The surface this binder covers is made largely of loops, where prolines and branched hydrophobic side chains lie among charged ones, together with a helical stretch near the start of the target chain. The target is a DUF1573 domain-containing protein from Chryseobacterium, possibly a single domain of it, and the binder is a helical minibinder of 69 residues. All structures and outcomes here come from computer prediction, not from experiment.

Target sequence: MKKLQITALLAVMAFSPFYAGVLPADNTSIVKTVADAIKWNSESIDVGKIPQGKPKIIRFEFTNTSSKPIIIENVAPSCGCTTADYTKDPILPGKKGFVEASYNAAAVGPFMKTVNVTTSDSKTPKTLSFKGVVAS

Starting binder: PSDEEHYAFLMLIWRHFRDPRDARRFLRLFTSDSADSREARREMLRILRRNFSRREFRELRREFRRLFQ

Folding the sequences together gives this model.
Amino acid sequence: MKKLQITALLAVMAFSPFYAGVLPADNTSIVKTVADAIKWNSESIDVGKIPQGKPKIIRFEFTNTSSKPIIIENVAPSCGCTTADYTKDPILPGKKGFVEASYNAAAVGPFMKTVNVTTSDSKTPKTLSFKGVVAS
Amino acid sequence: PSDEEHYAFLMLIWRHFRDPRDARRFLRLFTSDSADSREARREMLRILRRNFSRREFRELRREFRRLFQ
């Protein structure tokens, strides 16, 4: 881990004082729960008005802004009305990954659903959401 | 060995794990703060052994040992 650790530190210092938030005793950013390791293009998507019974695909993309490979460990939709697909390969530093939700649009009316994403960089799941209105 | 060499090794083997859960466990060990510990390296080698043929494992073990001391 020696060379891997050294390279990661240099890369972080070169890009941002933001990443230099190492505290003297204990680093409150130890888990980087403020999404320092992952930057989502959007965590909430409004799909507007969609037709009943035609599955809607919602795509969430992110960039691995950390110095380590990241995998998506689990993706859990909030309801059975949603299935998910996601990047299976490691997302290397600087590379992009995705989570796609397929919403069945079976129930007419407004909806708001979530997808909980667990990634290897954090023990805390990220909650993604999508909303809209199903019209008949 | 550079970070690029470590990542190249990971990407070389990732698609060839017989068990996807083993691949994920391997990565967690690979990226952990204790990845260079004797215990972590032994577990990573055990995962490689059960996911690759005898000939493949022999070659991977050699490269793994070069990369992780």

Each mutant is made from the best design so far and compared with it. Changes always refer to binder residues.

Q: What does Tyr7Leu do in the binder's first helix?

A: It is predicted to weaken binding sharply. Tyr7 hydrogen-bonds to the backbone of target Ser67 and rests against target Pro69, Leu92 and Pro93. With leucine, the binder finds no reliable placement. Leucine is hydrophobic but has neither the flat ring nor the hydroxyl, and either loss could matter.

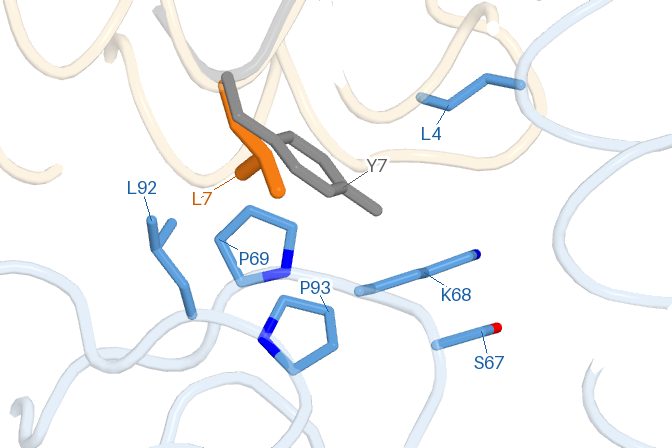
Tyr7Leu is laid onto the earlier pose near target Ser67, Pro69, Leu92 and Pro93, with the old side chain gray, the new one orange and target residues blue. Throughout, dashed lines are the polar contacts of just the one model drawn; a bond that most other predictions lack is treated as absent in the text.

Q: How does Leu27Gln fare in the second helix?

A: The mutant ranks far lower. Leu27 sits against target Ile71 and Pro90, and the model cannot settle on a complex with glutamine there. These nonpolar side chains offer an amide no hydrogen-bonding partner, which probably makes it costly to bury.

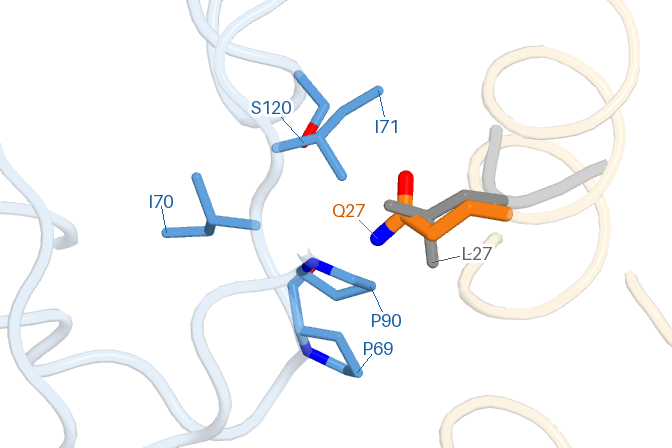
Leu27Gln is overlaid on the earlier pose beside target Pro69, Ile71 and Pro90.

Q: What follows from Leu10Tyr?

A: Computed binding drops steeply. The binder's Leu10, in the first helix, nestles against target Pro69 and Pro90, while the mutant's position on the target is uncertain. Aromatic rings often stack well on proline, but this space may be too tight for tyrosine or unsuited to its hydroxyl.

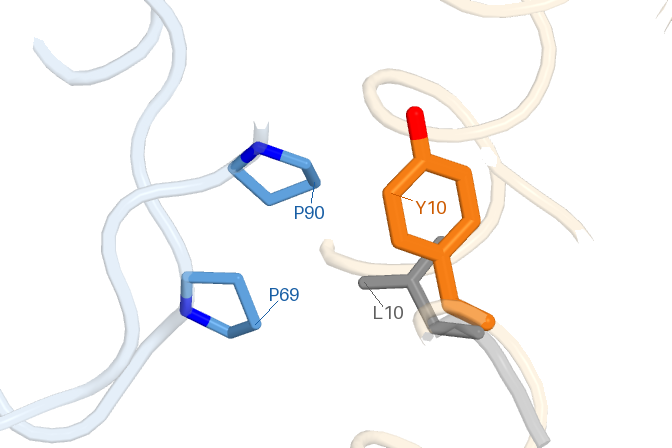
Leu10Tyr is superimposed on the earlier pose with target Pro69 and Pro90.

Q: What about Trp14Val/Arg24Leu, one change in each of the first two helices?

A: The pair comes out far behind in the prediction. Trp14 covers target Ile71, Asp89 and Pro90 and hydrogen-bonds to the backbone of target Lys88. Arg24 leans on target Ile71 and bonds to the backbone of target Glu73. Neither new side chain can form hydrogen bonds, and valine is much smaller than tryptophan. No dependable pose remains, though the blame cannot be divided between the changes.

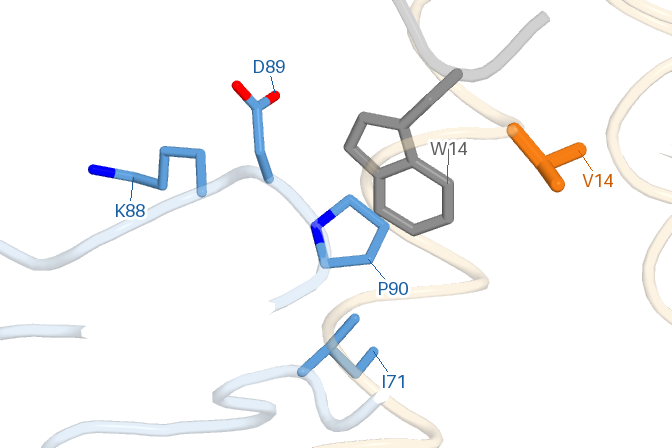
Trp14Val is laid onto the earlier pose near target Ile71, Lys88, Asp89 and Pro90.

Q: How does Arg15Pro/Arg28Lys compare?

A: It is expected to reduce affinity greatly. Arg15, in the first helix, only grazes target Asp89, while Arg28, in the second, forms a salt bridge with target Glu73. The mutant has no convincing docked arrangement. Proline may distort the helix right beside Trp14, and lysine keeps the charge but has less reach than arginine. Either could be responsible.

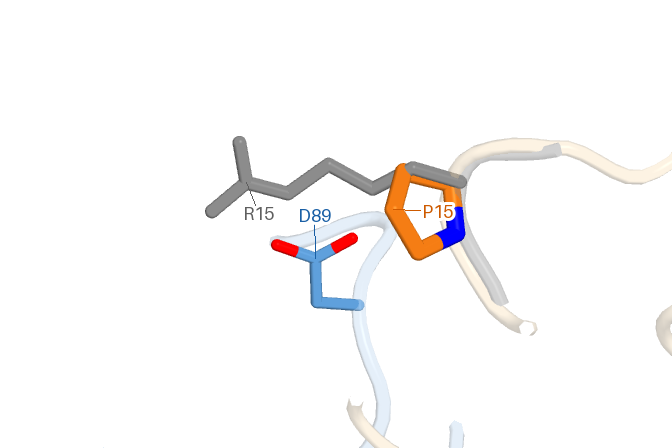
Arg15Pro is overlaid on the earlier pose next to target Asp89.

Q: What happens with Thr31Val in the second helix?

A: Computed binding goes up, and this mutant becomes the best design so far. Thr31 touches target Pro69 and hydrogen-bonds through its backbone to target Lys68. Val31 keeps both interactions and also lies against Lys68, as the binder shifts its pose. Replacing a hydroxyl with a methyl group plausibly suits the proline ring and the hydrocarbon stem of the lysine.

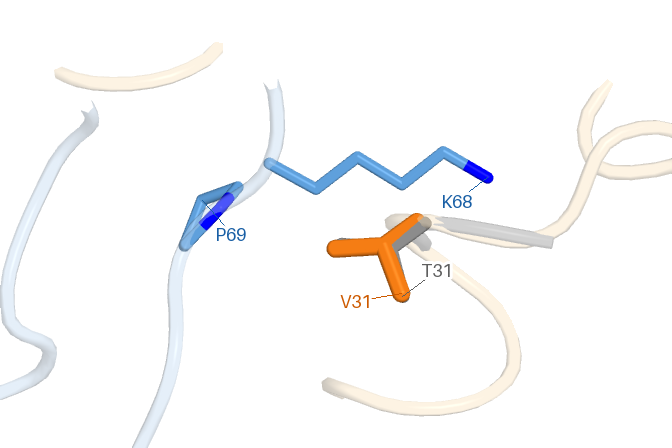
Thr31Val appears with target Lys68 and Pro69, the old binder laid onto the new pose.

Q: With Val31 in place, what does Trp14Phe/Glu59Phe do?

A: This mutant ranks far lower, and the model cannot place it with any certainty. Phenylalanine at 14 stays aromatic but lacks the ring NH that lets tryptophan bond to the backbone of target Lys88, and it offers less surface to target Ile71 and Pro90. Glu59, in the fourth helix, only brushes target Thr7 and Leu10. The tryptophan seems the likelier loss, but neither change is tested alone.

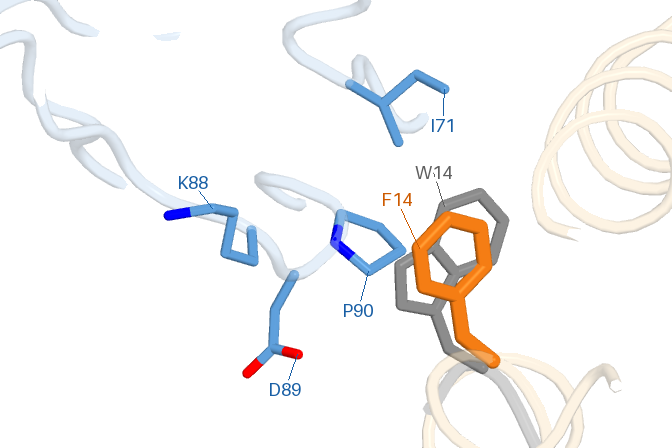
Trp14Phe is superimposed on the earlier pose among target Ile71, Lys88, Asp89 and Pro90.

Q: What is the effect of Glu4Asp/Met11Ile in the first helix?

A: It comes out behind in the prediction. Glu4 lies against target Leu23, whereas the shorter aspartate makes no lasting contact. Ile11 meets target Pro90 and Leu92 just as Met11 does, although its stiffer, branched shape may fit them less well. The cost could come from either position.

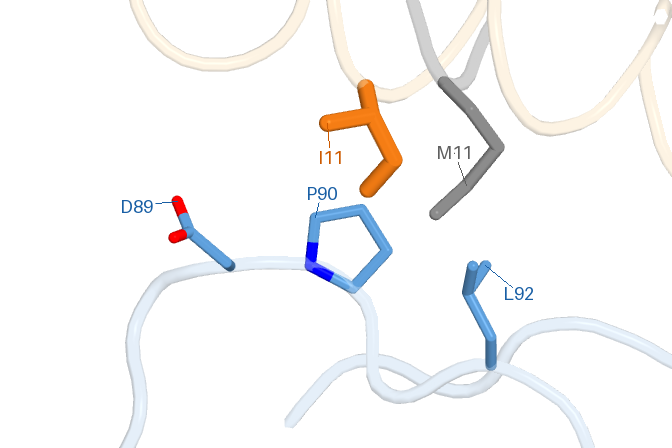
Met11Ile is shown with target Asp89, Pro90 and Leu92.

Q: Where does His16Tyr/Leu27Phe land?

A: It is predicted to strengthen binding greatly, and both changes carry forward alongside Val31. In the first helix, His16 touches target Ile6. Tyr16 keeps that contact, adds packing against target Lys2 and makes a backbone hydrogen bond with it. In the second helix, Leu27 at this stage meets only target Ile71, while Phe27 spreads across target Pro69, Ile70, Ile71 and Ser120.

Val31 gives up its packing on target Lys68. The larger rings probably more than compensate by covering more of the target, but the gain belongs to the pair.

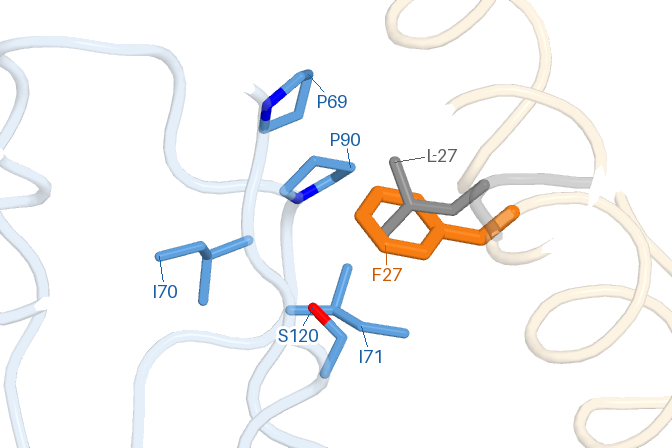
Leu27Phe is shown among target Pro69, Ile70, Ile71, Pro90 and Ser120.

Q: Does Ala40Ser in the third helix make a difference?

A: Computed binding stays about the same, so the change is not kept. Neither alanine nor serine has a stable contact with the target, which probably leaves the added hydroxyl little to do. The pose moves and binder Glu56 parts from target Ile6, without evident cost.

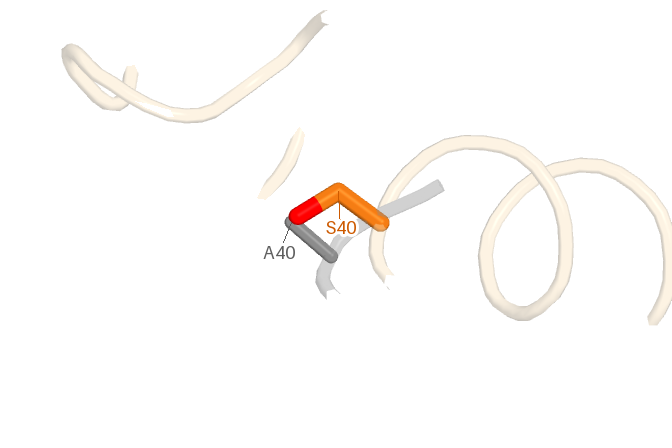
Ala40Ser is shown with no target residue close enough to draw.

Q: How does Glu56Trp do in the fourth helix?

A: It ranks about level with the best design so far, which stays in place. Glu56 rests on target Ile6, but tryptophan finds no consistent partner. The binder shifts, and its Leu12 loses touch with target Leu9. A large ring seems to bring nothing unless it has a surface to settle on.

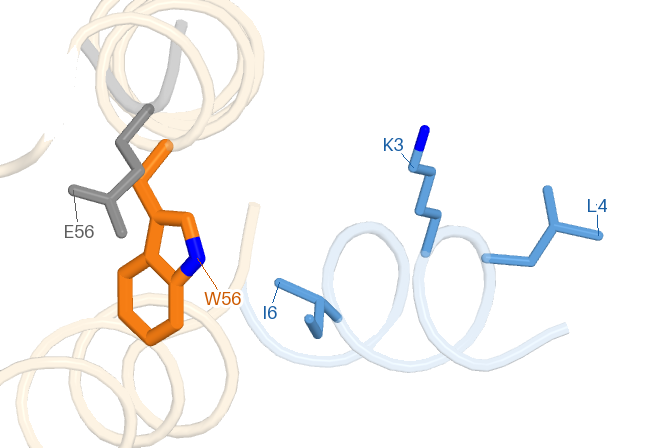
Glu56Trp is shown near target Lys3, Leu4 and Ile6.

Q: What does Phe27Asp do?

A: Predicted affinity falls a long way, and no trustworthy complex emerges. A short, charged side chain replaces the ring that lies over target Pro69, Ile70, Ile71 and Ser120. Together with the glutamine result, this suggests that position 27 needs a hydrophobic residue to match a mostly nonpolar patch.

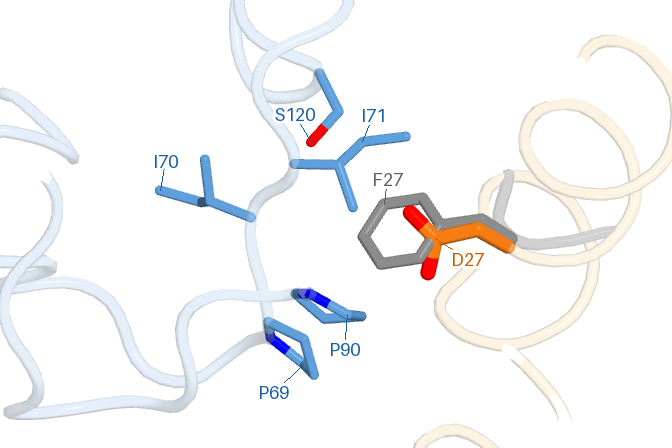
Phe27Asp is laid onto the earlier pose beside target Pro69, Ile70, Ile71 and Ser120.

Q: And Arg24His/Glu56Leu?

A: The mutant comes out far behind in the prediction, with its binding position unresolved. Beforehand, Arg24 lies along target Ile71 and Glu56 against target Ile6. Since position 56 accepts tryptophan, suspicion leans toward a poor fit of histidine's rigid ring at 24. The contacts do not establish that, and leucine may contribute.

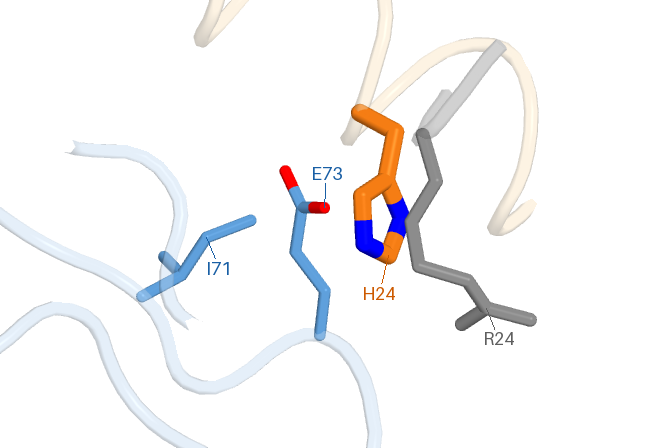
Arg24His is shown with target Ile71 and Glu73.

Q: What comes of Phe17Leu/Glu56Lys?

A: Expected affinity hardly moves, and neither change is adopted. Position 17, in a binder loop, has no persistent target contact with either residue, and Lys56 lets go of target Ile6. As the pose adjusts, binder Met11 gains target Asp89, and Phe27 trades target Ser120 for Pro90. Binder Leu10 loses target Pro90, and Leu12 loses target Leu9. Tolerating even a charge reversal suggests that position 56 is peripheral.

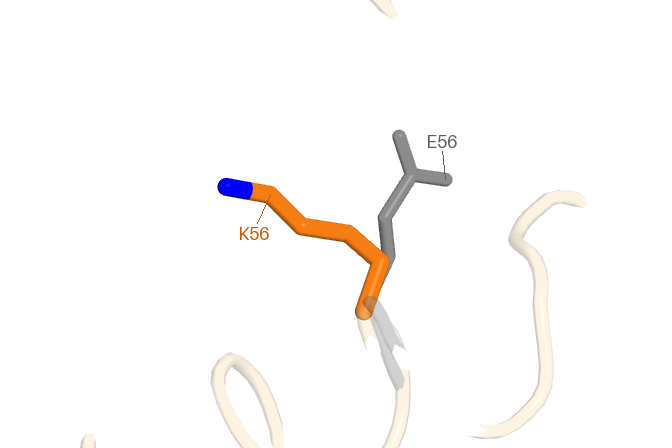
Glu56Lys is shown with the old binder laid onto the new pose and no target residue near enough to draw.

Q: How does Arg24Thr/Glu59Leu perform?

A: The prediction is essentially a tie, so the best design so far stands. Thr24 only skims target Ile71 and Glu73, where arginine packed against Ile71. Leu59 contacts target Leu10, as Glu59 does in this design. Binder Arg18 also comes close to the like-charged target Lys3. Gains and losses may cancel, but arginine at 24 appears dispensable in this combination, so its removal alone is a weak explanation for the earlier mutants at that position.

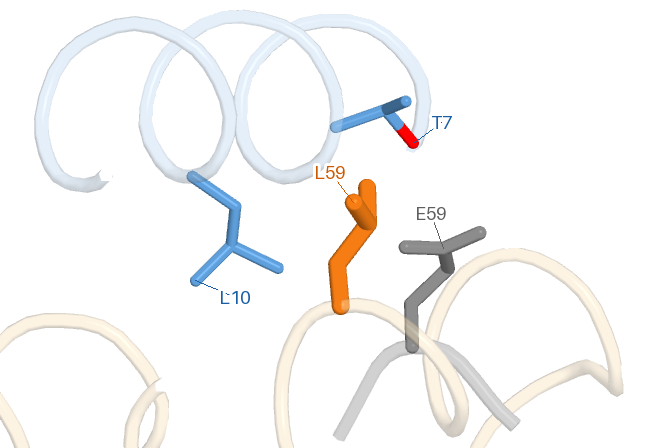
Glu59Leu is shown beside target Thr7 and Leu10.

Q: What does Glu63Asp do in the fourth helix?

A: Computed binding is about unchanged, and glutamate is retained. Glu63 reaches target Leu10 and Met13, while the shorter aspartate holds no regular contact. The pose shifts, and binder Glu56 leaves target Ile6. These contacts with the target's helix seem to contribute little.

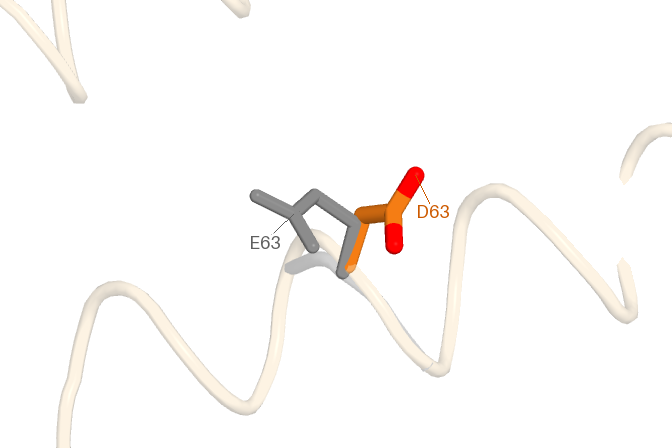
Glu63Asp is shown with the old binder laid onto the new pose and no target residue within drawing range.

The best design overall carries His16Tyr/Leu27Phe/Thr31Val. It ranks far higher than the starting binder, and its interface is predicted with confidence.

Final binder: PSDEEHYAFLMLIWRYFRDPRDARRFFRLFVSDSADSREARREMLRILRRNFSRREFRELRREFRRLFQ

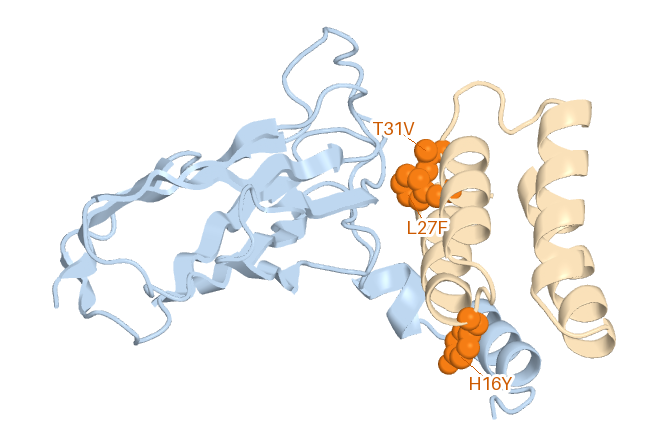
The whole final complex has the target in pale blue, the binder in pale orange and side chains that differ from the start as orange spheres.

Q: What does this target want from a binder?

A: The predictions favor close hydrophobic packing by the binder's first two helices on the target stretches from Ser67 to Ile71 and from Lys88 to Pro93. In the first helix, that means Tyr7 and Trp14, whose rings pair packing with hydrogen bonds to the target backbone, along with a compact Leu10 and a flexible Met11. In the second, it means nonpolar residues: Phe27 over the Ile71 patch and Val31 against Pro69. Tyr16, favored together with Phe27, extends the interface to target Lys2 and Ile6.

Around this core, binder Arg15, Arg28 and Asp33 form salt bridges with target Asp89, Glu73 and Lys68 respectively, although their individual value is untested. Binder positions 17, 40, 56 and 63 accept some substitutions without predicted gain, and results at 24 and 59 vary with the combination.

The predictions disfavor polar or charged residues at 27, leucine at 7 and tyrosine at 10. With less certainty, because the changes came in pairs, they also argue against shrinking Trp14 or putting proline in the first helix.